Reading a nanobody interface on an ArsC family protein

A tyrosine on one strand of the target offers a binder both its ring and its backbone, next to a helix bearing a phenylalanine, small side chains and lysines. The target is a bacterial ArsC family transcriptional regulator, possibly one domain of it, and the binder is a nanobody. Every structure and change in binding described here is computed, not measured.

Target sequence: MENVIYGIKNCDTMKKTFAWFAGASVGYRFHDYKKSGIGAATLASWCARLGWEALINTRGTTWRRLAPEQRVLADTAAAIALMQAQPSLIRRPLIETVSGELIIGFDAQRLAAIFVENPQ

Starting nanobody: QWQLVESGGGLVQAGGSLRLSCTASGFTLSINNNGWYRQTAGNEREWVAFIDDDGVTSYADSVKGRFTISRDNAKNTVYLQMNSLKPEDTAVYYCATQASRNGYYRAYWGQGTPVTVSS

This is the structural model for those sequences.
Amino acid sequence: MENVIYGIKNCDTMKKTFAWFAGASVGYRFHDYKKSGIGAATLASWCARLGWEALINTRGTTWRRLAPEQRVLADTAAAIALMQAQPSLIRRPLIETVSGELIIGFDAQRLAAIFVENPQ
Amino acid sequence: QWQLVESGGGLVQAGGSLRLSCTASGFTLSINNNGWYRQTAGNEREWVAFIDDDGVTSYADSVKGRFTISRDNAKNTVYLQMNSLKPEDTAVYYCATQASRNGYYRAYWGQGTPVTVSS
């Protein structure tokens, strides 16, 4: 029943996201992957809806620093295990709205369409 | 009762400086996210600067290198130092805090302080 923003706090994109929600007067709960981890069931649900390729940032330094065998993702179960072990690989923010929509990344136009033009 | 009060706005010539203050009463700023926003007539509020509970700062691209956000925890006050001001910085400046209750964050706003930058 609440908007949830998932991510890692000390990131420029996350700060822009928090600032956007403040400016729009939209409330949220923040789930910090570094403080609370992330459950396999939650990741499985996101993967089923979006595909694991949409969730993992393979263009960043965390990905490039993985051992070669760690970068071999044969299936969704391997992707989930990697994201749990290395939460900084999960694209951020991930925003779950009260209506159940999932938004990956900061997209001010998409957020305005959801929260400003049709607030519920 | 929770209040945020901005001060320090006014008229300044381009290239000049102003320091805005935002003092909280009824709650503690240092455990919350704090920010400055600005608004011109007929437009949406624009985010300017942000400081979190760890003291980490972030800025809109339009103000980077010219504006500095800071917090004095003993005075329960957040500041915006505005240098090298331009006419396009003219706006009403608002202080906002995102305070958590049971893990749920909501924004609280001051009444605003007007800033005019003349050429």
């Amino acid at each position: 029943m609440e908007n949830v923003i998932y991510g890692i706090k000390n990131c420029d994109t996350m700060k822009k996201t928090f600032a956007w929600f403040a400016g729009a007067s939209v409330g949220y709960r923040f789930h910090d992957y570094k403080k609370s981890g992330i459950g396999a069931a939650t990741l499985a649900s996101w993967c089923a809806r979006l595909g694991w390729e949409a969730l993992i940032n393979t263009r960043g330094t965390t990905w490039r620093r993985l051992a070669p065998e760690q970068r071999v993702l044969a299936d969704t179960a391997a992707a989930i295990a990697l994201m749990q072990a290395q939460p900084s690989l999960i694209r951020r923010p991930l925003i779950e709205t009260v209506s159940g929509e999932l938004i990956i990344g900061f997209d001010a136009q998409r957020l305005a369409a959801i929260f400003v033009e049709n607030p519920q | 009762q929770w209040q945020l009060v901005e001060s320090g706005g006014g008229l300044v010539q381009a290239g000049g400086s102003l320091r805005l203050s935002c003092t909280a009463s009824g709650f503690t700023l240092s455990i919350n996210n704090n920010g400055w926003y600005r608004q011109t007539a007929g437009n949406e509020r624009e985010w300017v600067a942000f400081i979190d509970d760890d003291g980490v700062t972030s800025y809109a691209d339009s103000v980077k290198g010219r504006f500095t956000i800071s917090r004095d925890n003993a005075k329960n006050t957040v500041y915006l130092q505005m240098n090298s001001l331009k006419p396009e910085d003219t706006a009403v400046y608002y202080c906002a805090t995102q305070a958590s209750r049971n893990g749920y964050y909501r924004a609280y706003w001051g009444q605003g302080t007007p800033v005019t930058v003349s050429s």

Numbering is sequential along each chain and follows no antibody scheme. In the starting model, the binder's CDR3 lies along that tyrosine, target Y28, and its neighbors G27 and R29. Binder Q98 reaches both this strand and the helix, where framework residues Y37, W47 and W109 cover target K16, A19, A22 and G23. CDR2 meets target K9, D12, K15 and F18. Each mutant is made from, and compared with, the best design so far, called the reference.

1. Introduced into the reference, Y105L/A107V produces a large predicted loss in binding. In the starting CDR3, Y105 pairs its backbone with that of target Y28 and rests against it, while A107 sits on target A22. The mutant cannot be placed on the target with confidence, so its contacts are unknown. Losing the ring or crowding the helix with a branched valine could each be responsible. The starting design remains the reference.

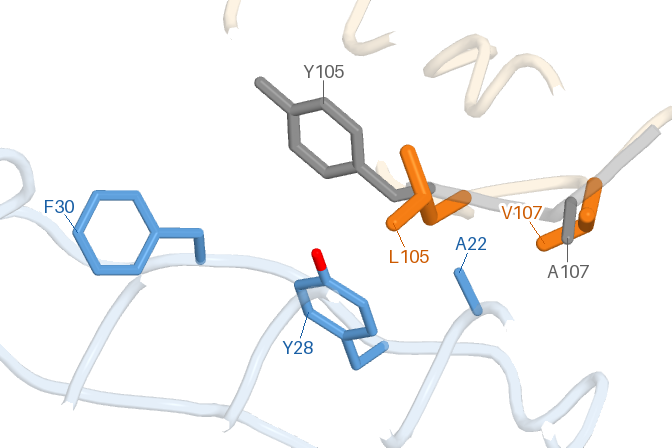
Y105L/A107V beside target A22, Y28 and F30, with old side chains in gray, new ones in orange and target residues in blue. Dashes in these pictures mark polar contacts in a single prediction; the text follows the consensus of the predictions, so the two can differ.

2. The G103Q mutant is compared with the reference, and its predicted binding is judged worse. This CDR3 glycine only grazes target Y28, R29 and F30. Glutamine lies against R29, and binder Y105 reaches target F30, but binder Y37 stops packing against target A19. Added contact need not help: the loop may depend on the backbone freedom of glycine. G103 stays.

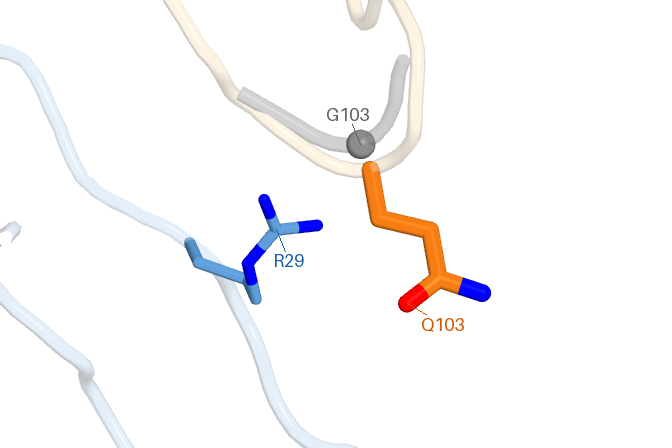
G103Q beside target R29.

3. The I31S/A99L mutant is expected to bind about as strongly as the reference. Neither position 31 in CDR1 nor position 99 in CDR3 holds a lasting contact with the target, before or after. That probably explains why one can become polar and the other bulkier to so little effect. Neither edit is kept.

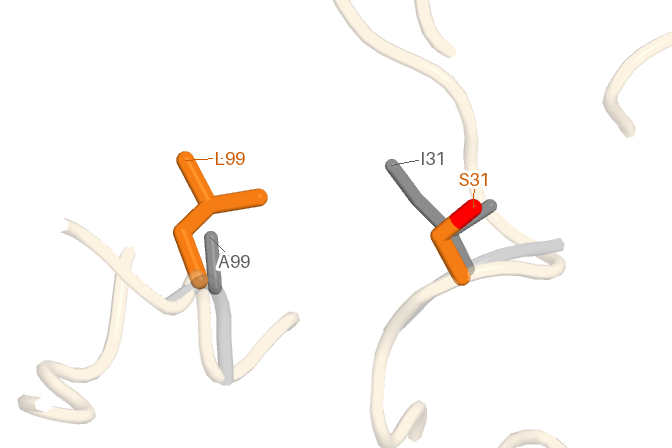
I31S/A99L, with no target residue near enough to draw.

4. The F50L/T57Q mutant roughly keeps its predicted affinity. In CDR2, F50 lies against target K15 and F18, whereas leucine only brushes K15. Position 57 goes from no stable contact to a glancing one with the same lysine. Binder Y37, V56 and W109 also lose their packing against target A19, K15 and A22, respectively. The contacts do not explain why this thinner interface fares as well. The reference is unchanged.

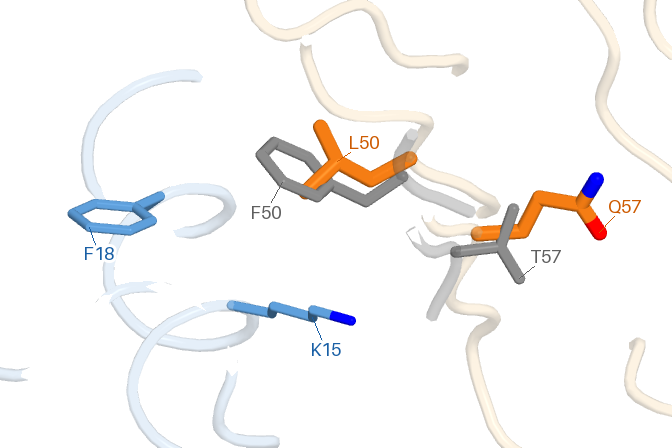
F50L/T57Q with target K15 and F18.

5. Computationally, the binder carrying N33F/N102E binds favorably compared with the reference. In CDR1, N33 scarcely reaches target Y28, while phenylalanine settles against target K9 and F18, where a ring suits both the lysine's hydrocarbon stem and the aromatic neighbor. In CDR3, position 102 keeps its backbone hydrogen bond to target R29. Binder Y105 gains contact with target F30, and binder W109 lets go of target A22 and S25. The new packing is a plausible cause, although this pair alone cannot separate the edits. Both enter the reference.

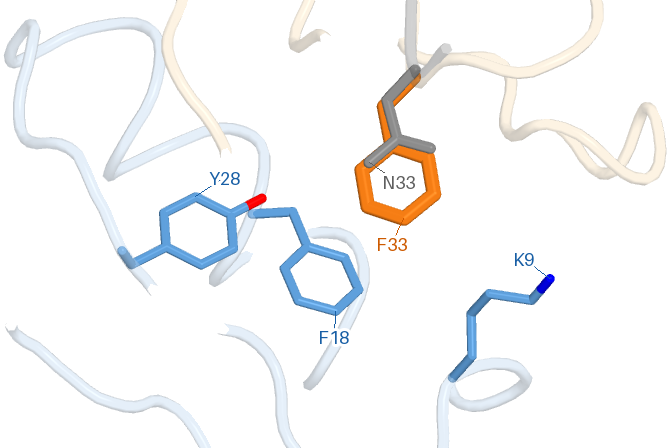
N33F with target K9, F18 and Y28.

6. Introduced into the new reference, D52Q/Q98Y produces a large loss in computed binding. D52 in CDR2 only skims target K15. Q98 is much more engaged, hydrogen bonding to target Y28 and the backbone of F18 while packing against A22 and Y28. No reliable bound arrangement emerges for the mutant. Tyrosine may be too bulky to fit between helix and strand, but a cost from D52Q cannot be excluded. Both edits are dropped.

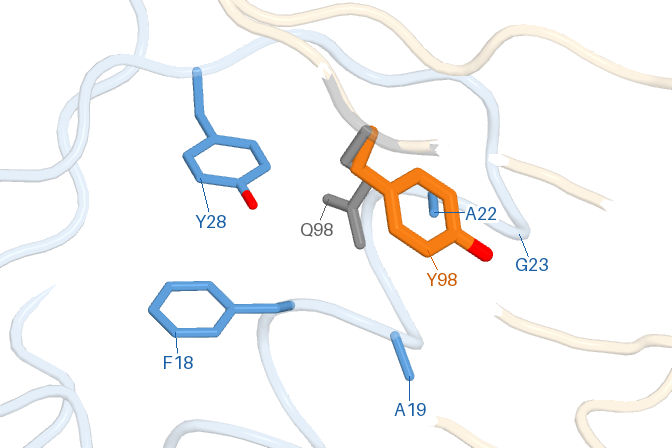
Q98Y, laid onto the earlier design's pose, with target F18, A19, A22, G23 and Y28.

7. The D53T mutant is set against the reference, and its modelled binding is judged far worse. D53 in CDR2 forms a salt bridge with target K9. Threonine still hydrogen bonds to that lysine, and binder G103 gains a backbone hydrogen bond to target R29, yet these do not compensate. Since the edit stands alone, the likely lesson is that a neutral hydroxyl is a poor substitute for negative charge here. D53 is retained.

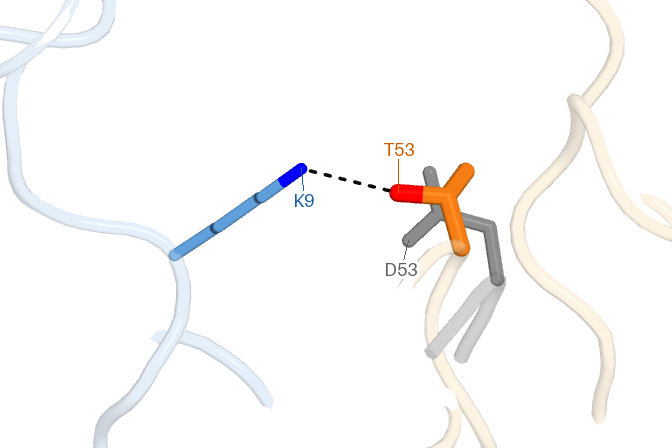
D53T beside target K9.

8. The E102N mutant is predicted to bind about as strongly as the reference. Either residue bonds to target R29 through its own backbone, which would explain the indifference to side chain. Elsewhere, binder W47 gains packing against target K16, and binder D52 a salt bridge to target K15. This mutant differs from the start only by N33F, so it points to that edit as the source of the gain in mutant 5. The reference keeps E102.

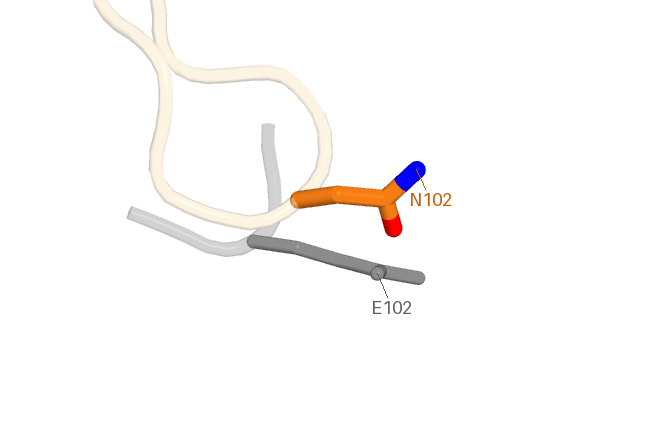
E102N, with no target residue close enough to be shown.

9. The V56G/Q98L mutant loses much of its predicted affinity. In CDR2, glycine gives up nearly all of valine's contact with target K15. Leucine at 98 packs against target F18 and A22, but loses the contact with Y28 and cannot make glutamine's hydrogen bonds. A salt bridge appears between binder D52 and target K15 without rescuing the design. Hydrophobic contact may be insufficient at 98, though the glycine could also contribute. Neither edit is carried forward.

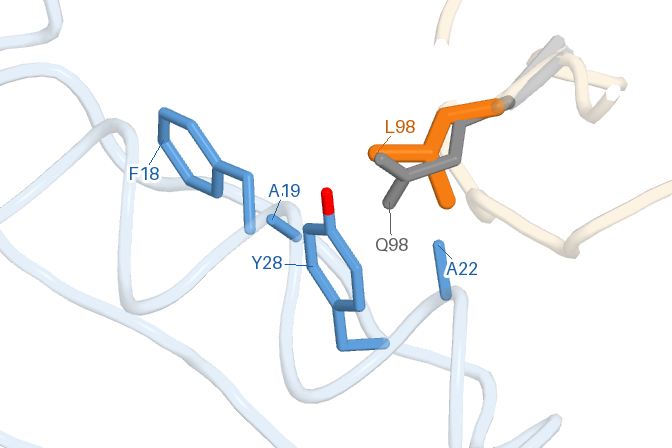
Q98L with target F18, A19, A22 and Y28.

10. Computationally, the binder carrying Y104Q binds unfavorably compared with the reference. Y104 in CDR3 spreads across target E2, G27 and Y28, and glutamine replaces that packing with a hydrogen bond to E2. A glycine leaves the target's backbone exposed, and a flat ring probably covers such a patch better than a flexible polar chain does. Y104 stays.

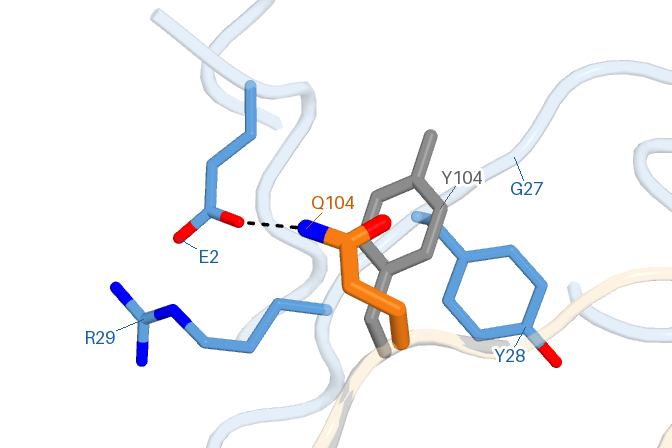
Y104Q with target E2, G27, Y28 and R29.

11. Introduced into the reference, D52N/G103D produces a steep predicted loss in binding. Both original residues lie at the margin of contact, D52 by target K15 and G103 by target Y28, R29 and F30. The mutant has no trustworthy placement, so there are no new contacts to read. An aspartate near R29 might look attractive, but the result fits the preference for glycine suggested by mutant 2. The share due to D52N is unknown, and both edits are set aside.

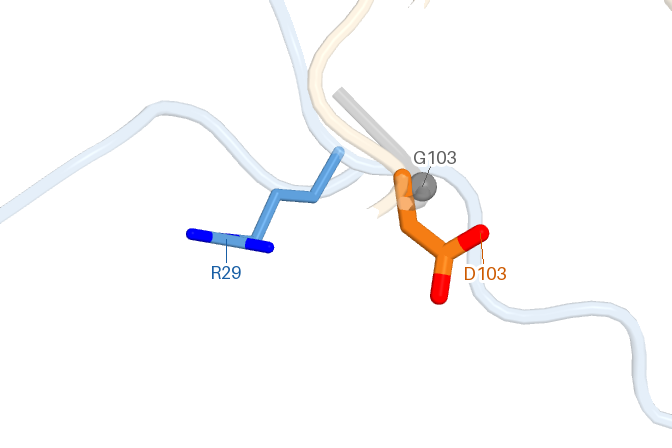
G103D beside target R29.

12. The F50Y/Q98Y mutant is weighed against the reference, and its computed binding is judged far worse. One edit adds a hydroxyl to the ring resting on target K15 and F18. The other replaces the glutamine that links target F18, A22 and Y28. Again the model finds no convincing complex. Q98Y is shared with mutant 6, which strengthens the suspicion of crowding at 98 without isolating it. The reference stands.

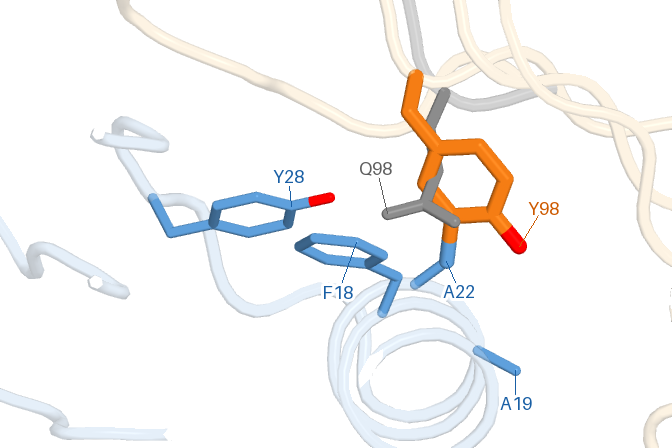
Q98Y with target F18, A19, A22 and Y28.

13. The F33V mutant is expected to bind far less strongly. Valine makes no lasting contact where phenylalanine reached target K9 and F18. CDR2 loosens too: F50 and V56 lose their packing against target K15, and S58 its hydrogen bond to target D12. Being hydrophobic is apparently not enough at 33, and a short side chain branched near the backbone may unsettle its neighbors. The edit is not kept.

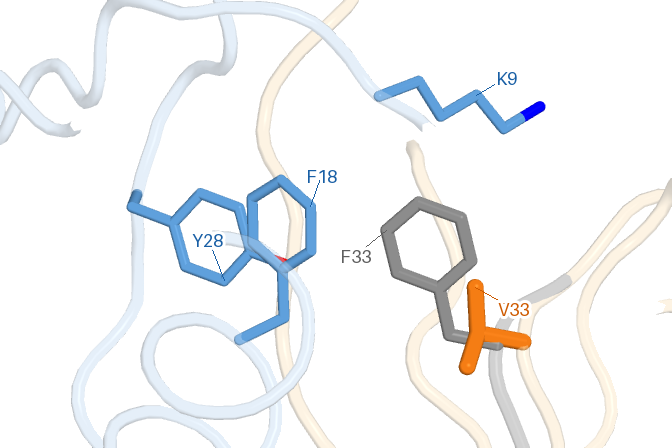
F33V with target K9, F18 and Y28.

14. The F33N/V56S mutant gains predicted affinity. Asparagine gives up the ring's packing and only grazes target F18 and Y28, while serine trades valine's nonpolar contact with target K15 for a hydrogen bond. Binder W47 packs against target K16 and binder W109 bonds to target S25, while binder Y105 leaves target F30. Since phenylalanine earlier outperformed asparagine, a polar partner for K15 plausibly outweighs the lost ring, although V56S is not tested alone and the edits may interact. A ring at 33 is dispensable in this setting, and the mutant becomes the reference.

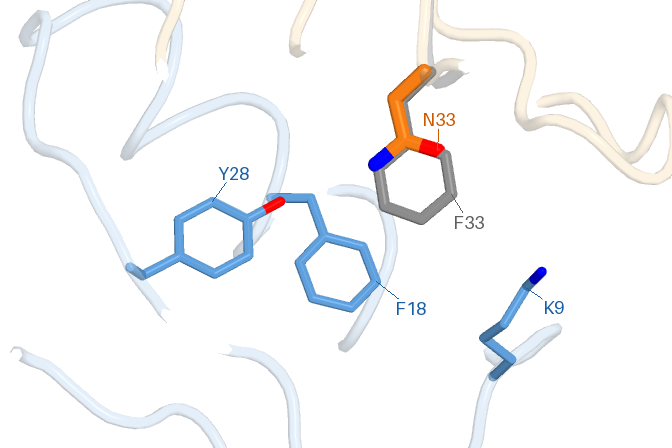
F33N with target K9, F18 and Y28.

15. Computationally, the binder carrying D52L binds favorably compared with this reference. Aspartate hardly reaches target K9, N10 and K15, whereas leucine packs against both lysines. Binder Y37 and F50 also gain contact with target A22. The improvement comes despite the loss of binder D54's salt bridge to K9, and of the contacts that binder F50 and S56 made with K15. Lysine has a long hydrocarbon stem beneath its charge, and covering those stems seems worth more here than a loosely placed carboxylate. D52L joins the reference.

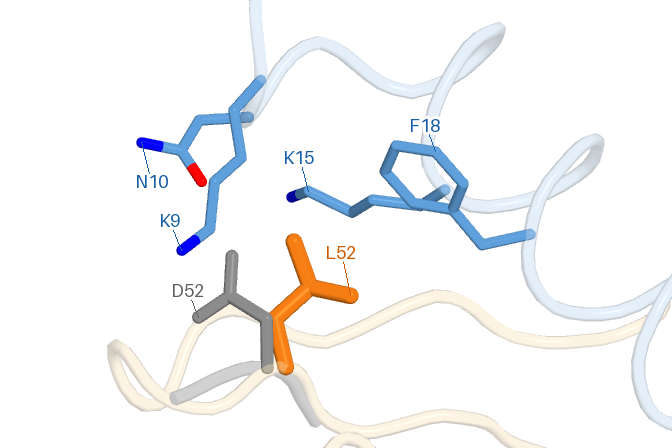
D52L with target K9, N10, K15 and F18.

16. Introduced into the reference, Y104F produces essentially no net change in predicted binding. Phenylalanine covers target E2, G27 and Y28 just as tyrosine does. Read alongside Y104Q, this suggests that the ring does the work and the hydroxyl adds little. The reference keeps Y104.

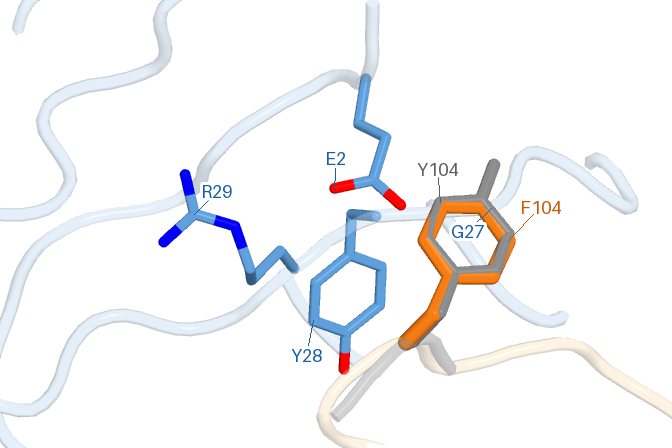
Y104F with target E2, G27, Y28 and R29.

The best design of the series is mutant 15, which differs from the start by D52L/V56S/N102E. Its predicted binding is far better than that of the start, and its interface is modelled with confidence.

Final nanobody: QWQLVESGGGLVQAGGSLRLSCTASGFTLSINNNGWYRQTAGNEREWVAFILDDGSTSYADSVKGRFTISRDNAKNTVYLQMNSLKPEDTAVYYCATQASREGYYRAYWGQGTPVTVSS

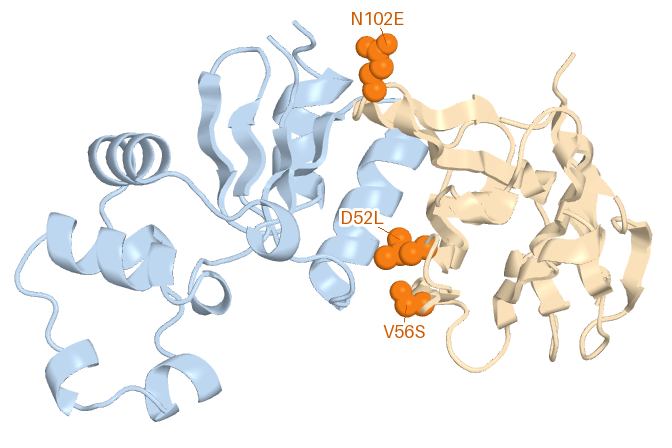
The whole final complex, with the target in pale blue, the binder in pale orange and the side chains that differ from the start as orange spheres.

Around target K9 and K15, the predictions favor a mixture of charge and nonpolar packing: aspartate at binder position 53 for the salt bridge, and leucine at 52 against the lysines. Serine at 56 is favored together with asparagine at 33, although its hydrogen bond is absent from the final model, where the backbone of binder T57 bonds to K15. With valine at 56, position 33 does best with phenylalanine among the residues tried.

Along the target's strand, the predictions favor an aromatic ring at binder position 104 and glycine at 103. Positions 102 and 105 supply backbone hydrogen bonds, and 102 accepts either asparagine or glutamate. Q98, Y105 and the small A107 are best retained, with the caution that each is only replaced alongside another edit. On the target's helix, binder Y37, W47, F50 and W109 provide aromatic cover. Of these only F50 is varied, and it tolerates leucine when paired with T57Q.

The predictions argue against trading the charge at binder position 53 for threonine, giving 103 a side chain, removing the ring at 104 or putting valine at 33. Less directly, they also disfavor a bulky or purely hydrophobic residue at 98, where glutamine hydrogen bonds to both the target's helix and its strand.